Swapping residues in a minibinder against a precorrin-2 dehydrogenase family protein

The starting design is a 69-residue minibinder against a precorrin-2 dehydrogenase/sirohydrochlorin ferrochelatase family protein from Thiomicrorhabdus chilensis. Every structure and effect on binding here is computed rather than measured.

Target: MEHLPILVNLKGKHCLVVGGGEEAANKADLLIRAGAILTVIAPHMSEAMRKHLSAGHIVWDIEQFSAEAMSHVPRPCFVVSVAENASINRAVARYCQQHHILVSLLGEREQSNFLFFNED

Starting design: SNEDDDGEVVALLVVIGKNGQVYPIFVEFNINGDDEEIEFDESFEAFDDETKAEIKEFMKEVKKALKNQ

A model of the two together, with the target as the first chain:
Amino acid sequence: MEHLPILVNLKGKHCLVVGGGEEAANKADLLIRAGAILTVIAPHMSEAMRKHLSAGHIVWDIEQFSAEAMSHVPRPCFVVSVAENASINRAVARYCQQHHILVSLLGEREQSNFLFFNED
Amino acid sequence: SNEDDDGEVVALLVVIGKNGQVYPIFVEFNINGDDEEIEFDESFEAFDDETKAEIKEFMKEVKKALKNQ
């Protein structure tokens, strides 16, 4: 086949979630269960995400995502963006593309979650 | 075995396409469970049936390898 699958070990690796809603909490749960060290950038959190915080499983960076916010966060090996604002998700995608960080975006547009090898 | 790690695995499957596109997919399974119980997140649904079958076969081989550790 034309695809190469690789299983990535996230145990002990730093990961980032952008967004604090219910879907962000679901993705955070998966990352926590995979053993990741997790930071969440969001100005607000749902009750579900607050449960992760109360359990001591995440570090909360209380702000809106920006390139500047990333200067306060250890470089993640994987980012999940589930912000409600599409412009935030695009900003995350651009940052990750520019810095060669693997990213997953929650979206309807079939936009791939990219590591770029070429210049688009 | 551990109470919390009773064969349960949550991991990131990264699928690399021919054009260099990268598709991260969360996968959940139990090392001792049935192959039909391997769960993929919603990103898996973007693939055609042939590719899905190949990914599933890859995961069966990974599960076998982990079981033999």
């Amino acid at each position: 086949m034309e695809h190469l699958p690789i299983l990535v070990n996230l145990k002990g690796k730093h990961c980032l979630v952008v967004g604090g809603g219910e879907e962000a909490a679901n993705k955070a749960d998966l990352l926590i269960r995979a053993g990741a060290i997790l930071t969440v950038i969001a100005p607000h959190m749902s009750e579900a995400m607050r449960k992760h915080l109360s359990a001591g499983h995440i570090v909360w960076d209380i702000e809106q995502f920006s390139a500047e916010a990333m200067s306060h966060v250890p470089r993640p090996c994987f980012v999940v963006s589930v912000a409600e604002n599409a412009s935030i998700n695009r900003a995350v995608a651009r940052y990750c593309q520019q810095h060669h960080i693997l990213v997953s975006l929650l979206g309807e547009r079939e936009q791939s979650n990219f590591l770029f090898f070429n210049e688009d | 075995s551990n109470e919390d790690d009773d064969g349960e695995v949550v991991a990131l499957l990264v699928v690399i396409g021919k054009n260099g596109q990268v598709y991260p997919i969360f996968v959940e399974f139990n090392i001792n469970g049935d192959d039909e119980e391997i769960e993929f997140d919603e990103s898996f649904e973007a693939f055609d049936d042939e590719t899905k079958a190949e990914i599933k076969e890859f995961m069966k081989e990974v599960k076998k390898a982990l079981k033999n550790q």

The binder's first strand pairs with the target's, the backbones of binder L12, L14's predecessor V14, and I16 hydrogen-bonding to target V8, I6 and L4. Its second strand lays V22, P24 and F26 across a mostly hydrophobic surface. Acidic side chains meet target K27 and R33, and the second helix covers the target's N-terminal stretch. Each step swaps binder residues in the parent, the best design so far.

1. Does the L13->A, D41->G variant improve binding? Prediction: no, a large regression, with no reliable pose. In the parent, first-strand L13 rests against target P5 and L7, and loop residue D41 forms a salt bridge with target K27. Losing either the hydrophobic bulk or the charge could be responsible.

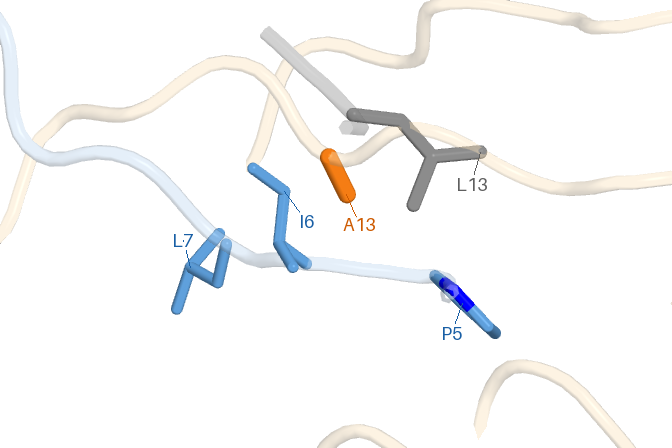
L13->A beside target P5, I6 and L7, with the old side chain gray, the new one orange and target residues blue. Dashes in these pictures mark polar contacts in a single prediction; the discussion ignores those that don't recur across predictions.

2. Is the F26->T, E54->A variant worth pursuing? Prediction: no, it binds far worse and its placement is uncertain. Second-strand F26 normally spans target K27, L30, L31, F78 and V80, a patch threonine is probably too small to cover. Shortening E54, which meets target M1 from the second helix, may contribute.

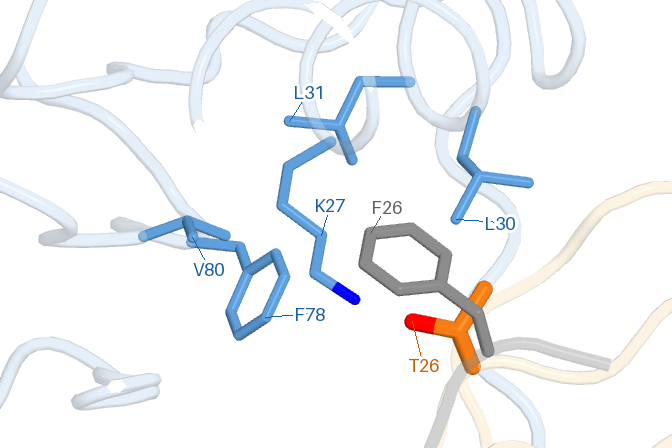
F26->T with target K27, L30, L31, F78 and V80.

3. Tighter or looser binding after Y23->H and E28->P? Prediction: much looser, without a dependable pose. On the parent's second strand, Y23 has no lasting contact, while E28 touches target L30 and pairs with target R33. Proline removes that charge and a backbone NH, which may also disrupt the strand.

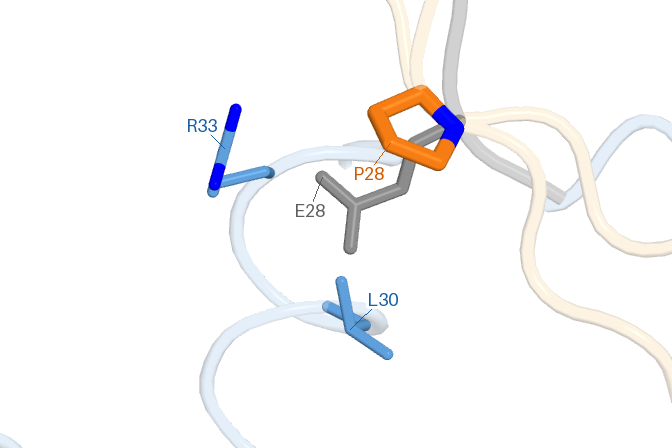
E28->P with target L30 and R33.

4. Does the V14->L, E28->Q variant improve binding? Prediction: no, it is about the same, so the parent stays. L14 keeps its backbone bond and additionally reaches target L102. Q28 trades the salt bridge with target R33 for a hydrogen bond, and binder K18 loses its backbone bond to target E2. Gains and losses may cancel.

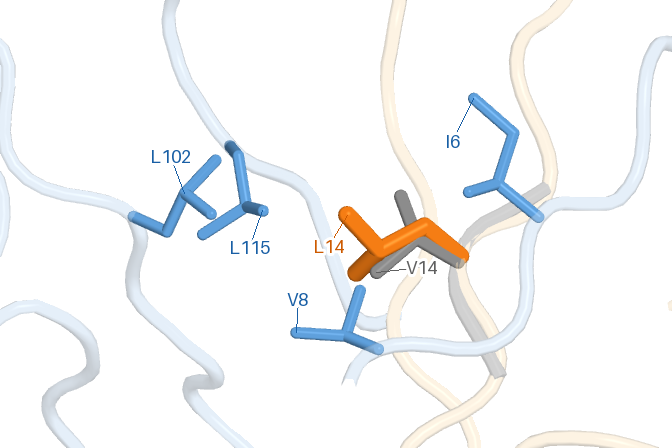
V14->L with target I6, V8, L102 and L115.

5. Is the L13->T, E42->Y, S43->V variant worth pursuing? Prediction: no, it binds far worse, and no clear pose emerges. Threonine offers target P5 and L7 less hydrophobic surface. In the first helix, tyrosine removes a charge paired with target K27, while S43 only grazes target N113. The first two swaps seem the likelier causes.

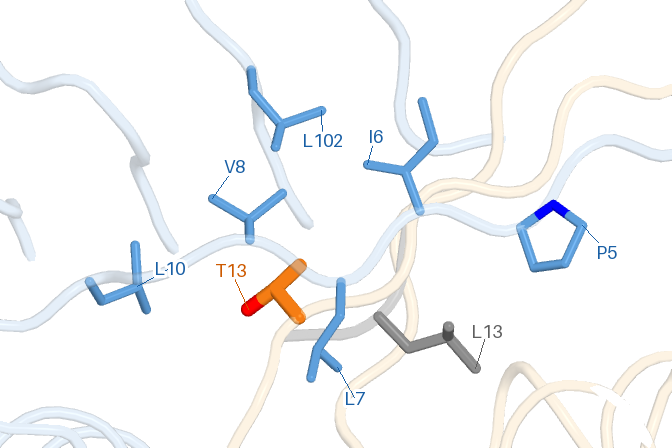
L13->T, overlaid on the parent's pose, near target P5, I6 and L7.

6. Tighter or looser after V14->L, Q21->A and E39->K? Prediction: tighter, and all three swaps enter the new parent. L14 again reaches target L102, and binder I16 gains contact with target I6. Second-strand A21 brushes target F116, while loop position 39 stays unengaged. Extra packing with E28 retained may explain the difference from step 4, though no swap is isolated.

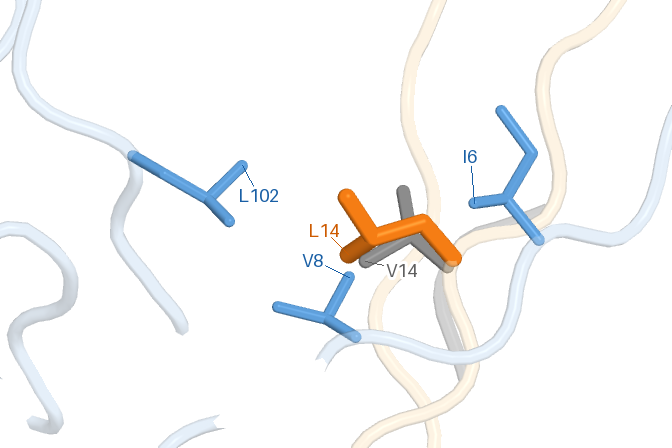
V14->L with target I6, V8 and L102.

7. Does the V10->D, Y23->M variant improve binding? Prediction: no, a large regression, leaving the pose in doubt. First-strand V10 nestles against target L30, R33 and A34, whereas Y23 only skims target F114. Burying aspartate's charge is plausibly costly, even beside an arginine.

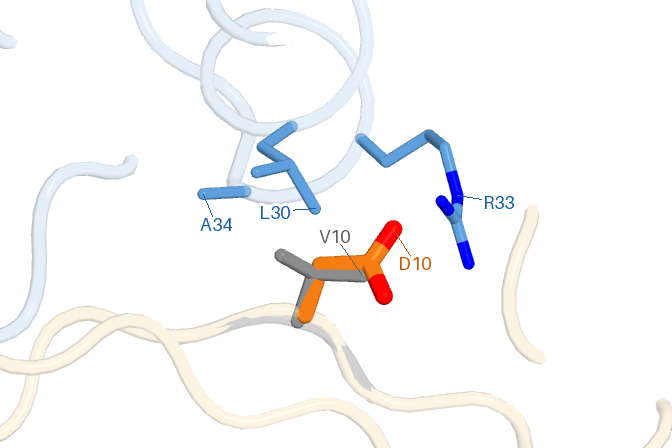
V10->D, overlaid on the parent's pose, with target L30, R33 and A34.

8. Is the V22->M, E45->D variant worth pursuing? Prediction: not for binding, which is essentially unchanged, so the parent stays. V22 sits against target L102 and F114, which flexible methionine touches only lightly. Added first-strand packing against target I6 and V8 may compensate. First-helix position 45 has no steady partner either way.

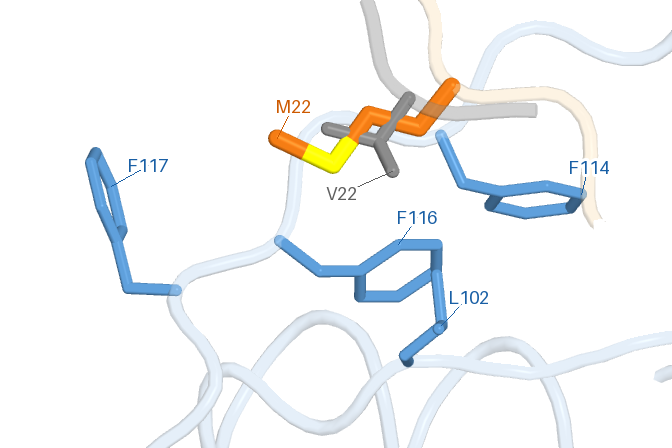
V22->M with target L102, F114, F116 and F117.

9. Tighter or looser after E45->D and V62->A? Prediction: tighter, and both swaps are carried forward. Position 45 still makes no lasting contact, and second-helix position 62 grazes target L7 as either valine or alanine. The contacts do not explain this gain.

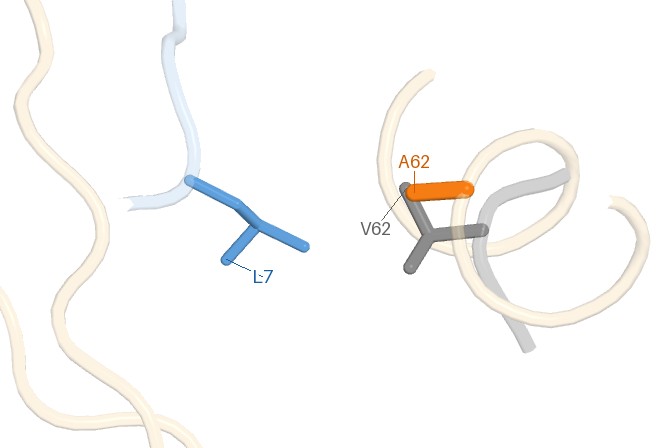
V62->A with target L7.

10. Does the N2->E, F26->T variant improve binding? Prediction: no, a large regression. T26 keeps target L30 but loses L31, F78 and V80, while binder position 2, in the opening loop, is unengaged before and after. Together with step 2, this suggests the patch needs the phenyl ring's reach.

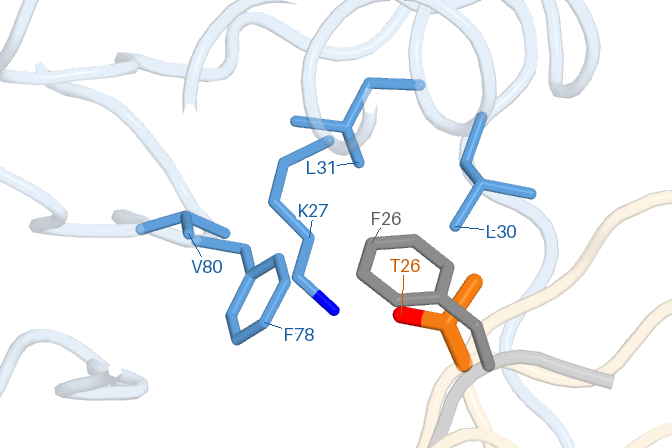
F26->T with target K27, L30, L31, F78 and V80.

11. Is the A11->S, L14->V, G17->A variant worth pursuing? Prediction: no, it binds far worse and cannot be placed reliably. These first-strand swaps put a hydroxyl beside target L7, shorten the side chain reaching target L102, and add a methyl near target E2 and H3. The starting design docks with V14, so that reversal alone seems an insufficient explanation.

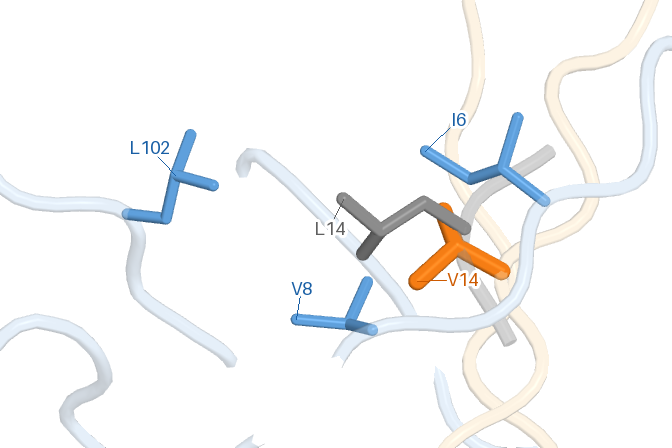
L14->V with target I6, V8 and L102.

12. Tighter or looser after F26->W, F58->L and M59->H? Prediction: much looser, with no trustworthy pose. Tryptophan may be too bulky for the F26 site. In the parent's second helix, F58 covers target P5 and I6, and M59 meets target L7, so smaller or more polar replacements could also hurt.

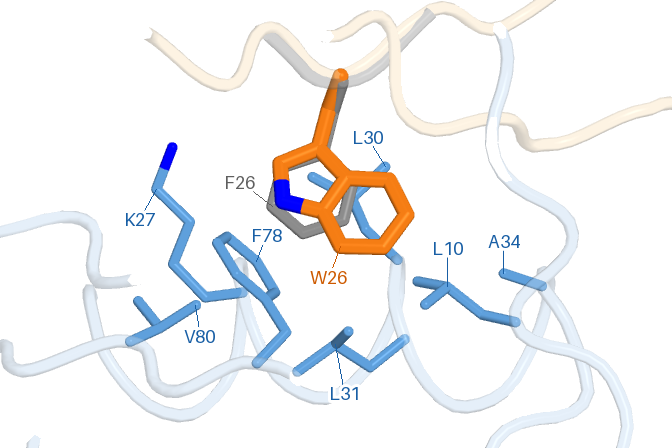
F26->W, overlaid on the parent's pose, among target L30, L31, F78 and V80.

13. Does the E8->N, A46->V variant improve binding? Prediction: yes, an improvement, and it becomes the parent. Neither first-strand position 8 nor first-helix position 46 steadily contacts the target, before or after. However, binder S1 now hydrogen-bonds to target N9, and binder N2 bonds to target R33's backbone and touches A34. The benefit may be indirect, through a better-seated N-terminus.

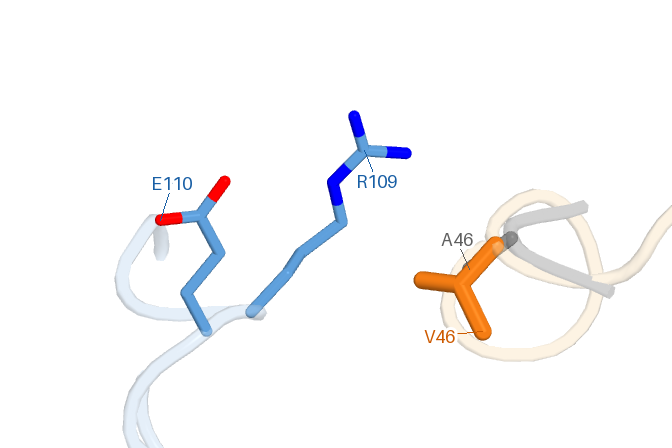
A46->V with target R109 and E110.

14. Is the G17->A, V22->E variant worth pursuing? Prediction: no, it binds far worse, and its pose is unresolved. The parent's V22 lies among target L102, F114 and F117, an oily setting likely to disfavor glutamate. Alanine may also crowd the spot where G17 skims target E2 and H3.

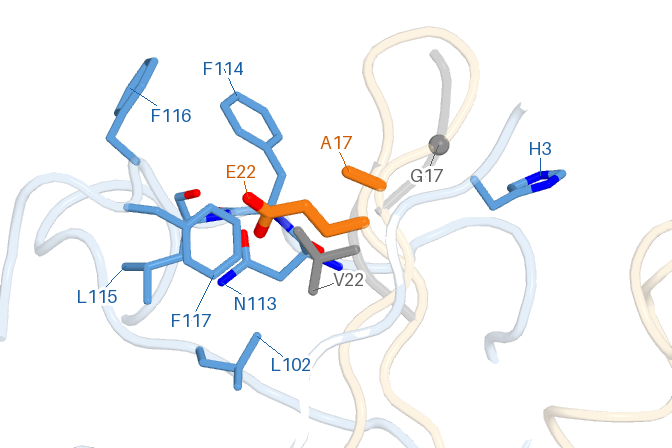
V22->E and G17->A, overlaid on the parent's pose, near target H3, L102, F114 and F117.

15. Tighter or looser after A21->N and F58->K? Prediction: much looser. K58 still meets target P5, and N21 gains only a glancing contact with target L115, so the contacts explain little. Replacing an aromatic ring with a charged chain may weaken packing against that proline or within the binder.

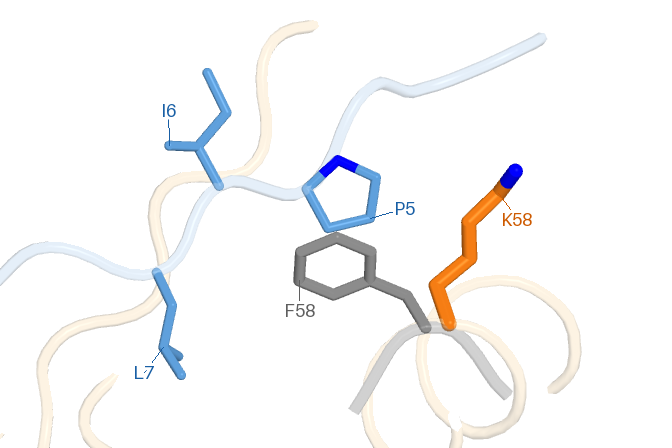
F58->K with target P5, I6 and L7.

16. Does the I16->N, F58->Y variant improve binding? Prediction: no, a large regression. Position 16 shifts its backbone bond and packing from target L4 to H3, suggesting that polar asparagine disturbs the strand pairing. Y58 keeps target P5 and adds a hydrogen bond to target L7's backbone, but binder S1 loses its bond to target N9.

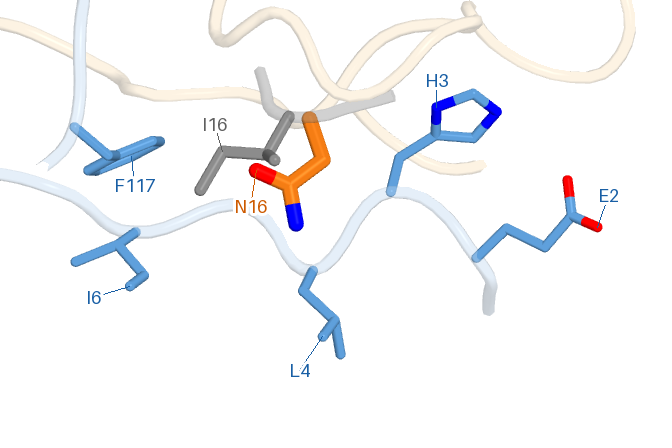
I16->N near target H3, L4 and I6.

17. Is the A11->P, G17->A, V22->E variant worth pursuing? Prediction: no, it binds far worse, with no convincing pose. This repeats step 14 and adds proline where A11 lightly touches target L7. Proline suits strands poorly, but the other two swaps already suffice for a large predicted loss.

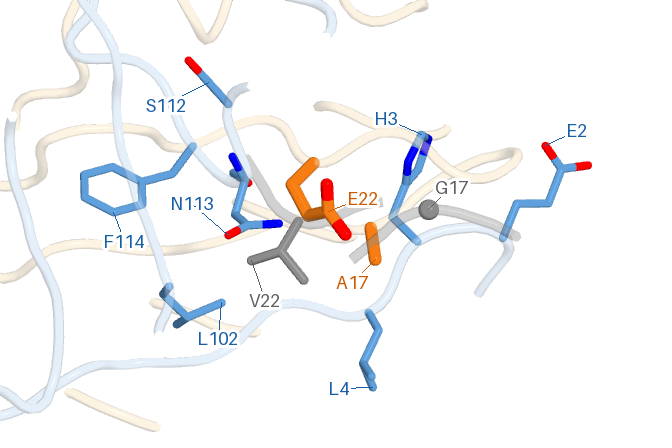
V22->E and G17->A near target E2, H3, L102 and F114.

18. Tighter or looser after G20->F and F47->K? Prediction: much looser. Second-strand F20 reaches target F117 where glycine has no steady contact, while loop position 47 loses its faint touch on target H3. These contacts hardly explain the drop; perhaps the binder's fold needs glycine's flexibility or F47's hydrophobic bulk.

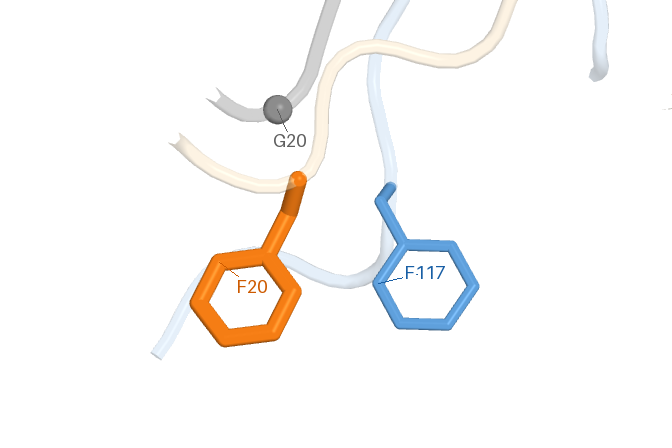
G20->F with target F117.

19. Does the F26->S, M59->Q variant improve binding? Prediction: no, a large regression, and placement is uncertain. Small, polar serine probably leaves target L30, L31, F78 and V80 poorly covered, while glutamine gives target L7 a more polar neighbor than methionine. Either could contribute.

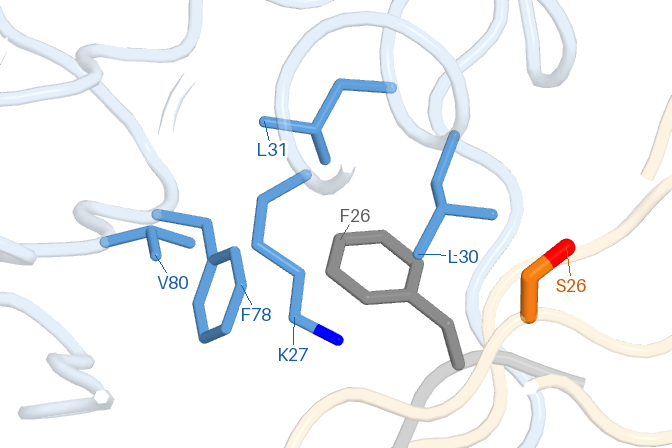
F26->S with target K27, L30, L31, F78 and V80.

The best design comes from step 13 and is predicted to bind far better than the start, with a confidently modelled interface. It carries E8->N, V14->L, Q21->A, E39->K, E45->D, A46->V and V62->A.

Final design: SNEDDDGNVVALLLVIGKNGAVYPIFVEFNINGDDEEIKFDESFDVFDDETKAEIKEFMKEAKKALKNQ

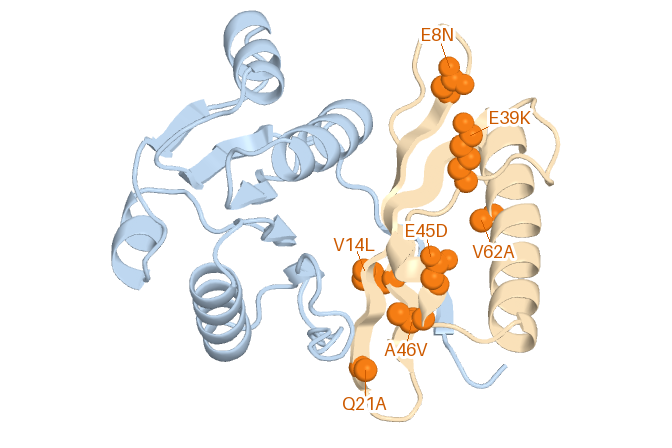
The final complex, with the target pale blue, the binder pale orange and side chains that differ from the start as orange spheres.

The predictions favor a binder that pairs backbone positions 12, 14 and 16 with target V8, I6 and L4, and surrounds that pairing with hydrophobic side chains. V10, L12, L13, L14 and I16 supply these on the first strand, and F58 and M59 cover target P5 and L7 from the helix. On the second strand, phenylalanine is favored at 26, against target L30, L31, F78 and V80, and a nonpolar residue such as valine or methionine at 22. Acidic E28, D41 and E42 complement target R33 and K27, though glutamine at 28 appears tolerated alongside L14.

The predictions disfavor variants with charge at 10, 22 or 58, small or polar residues at 13, 16 or 26, tryptophan at 26, proline in the strands, or replacements for G17 and G20. Because the swaps come in groups, each single-position preference remains an inference.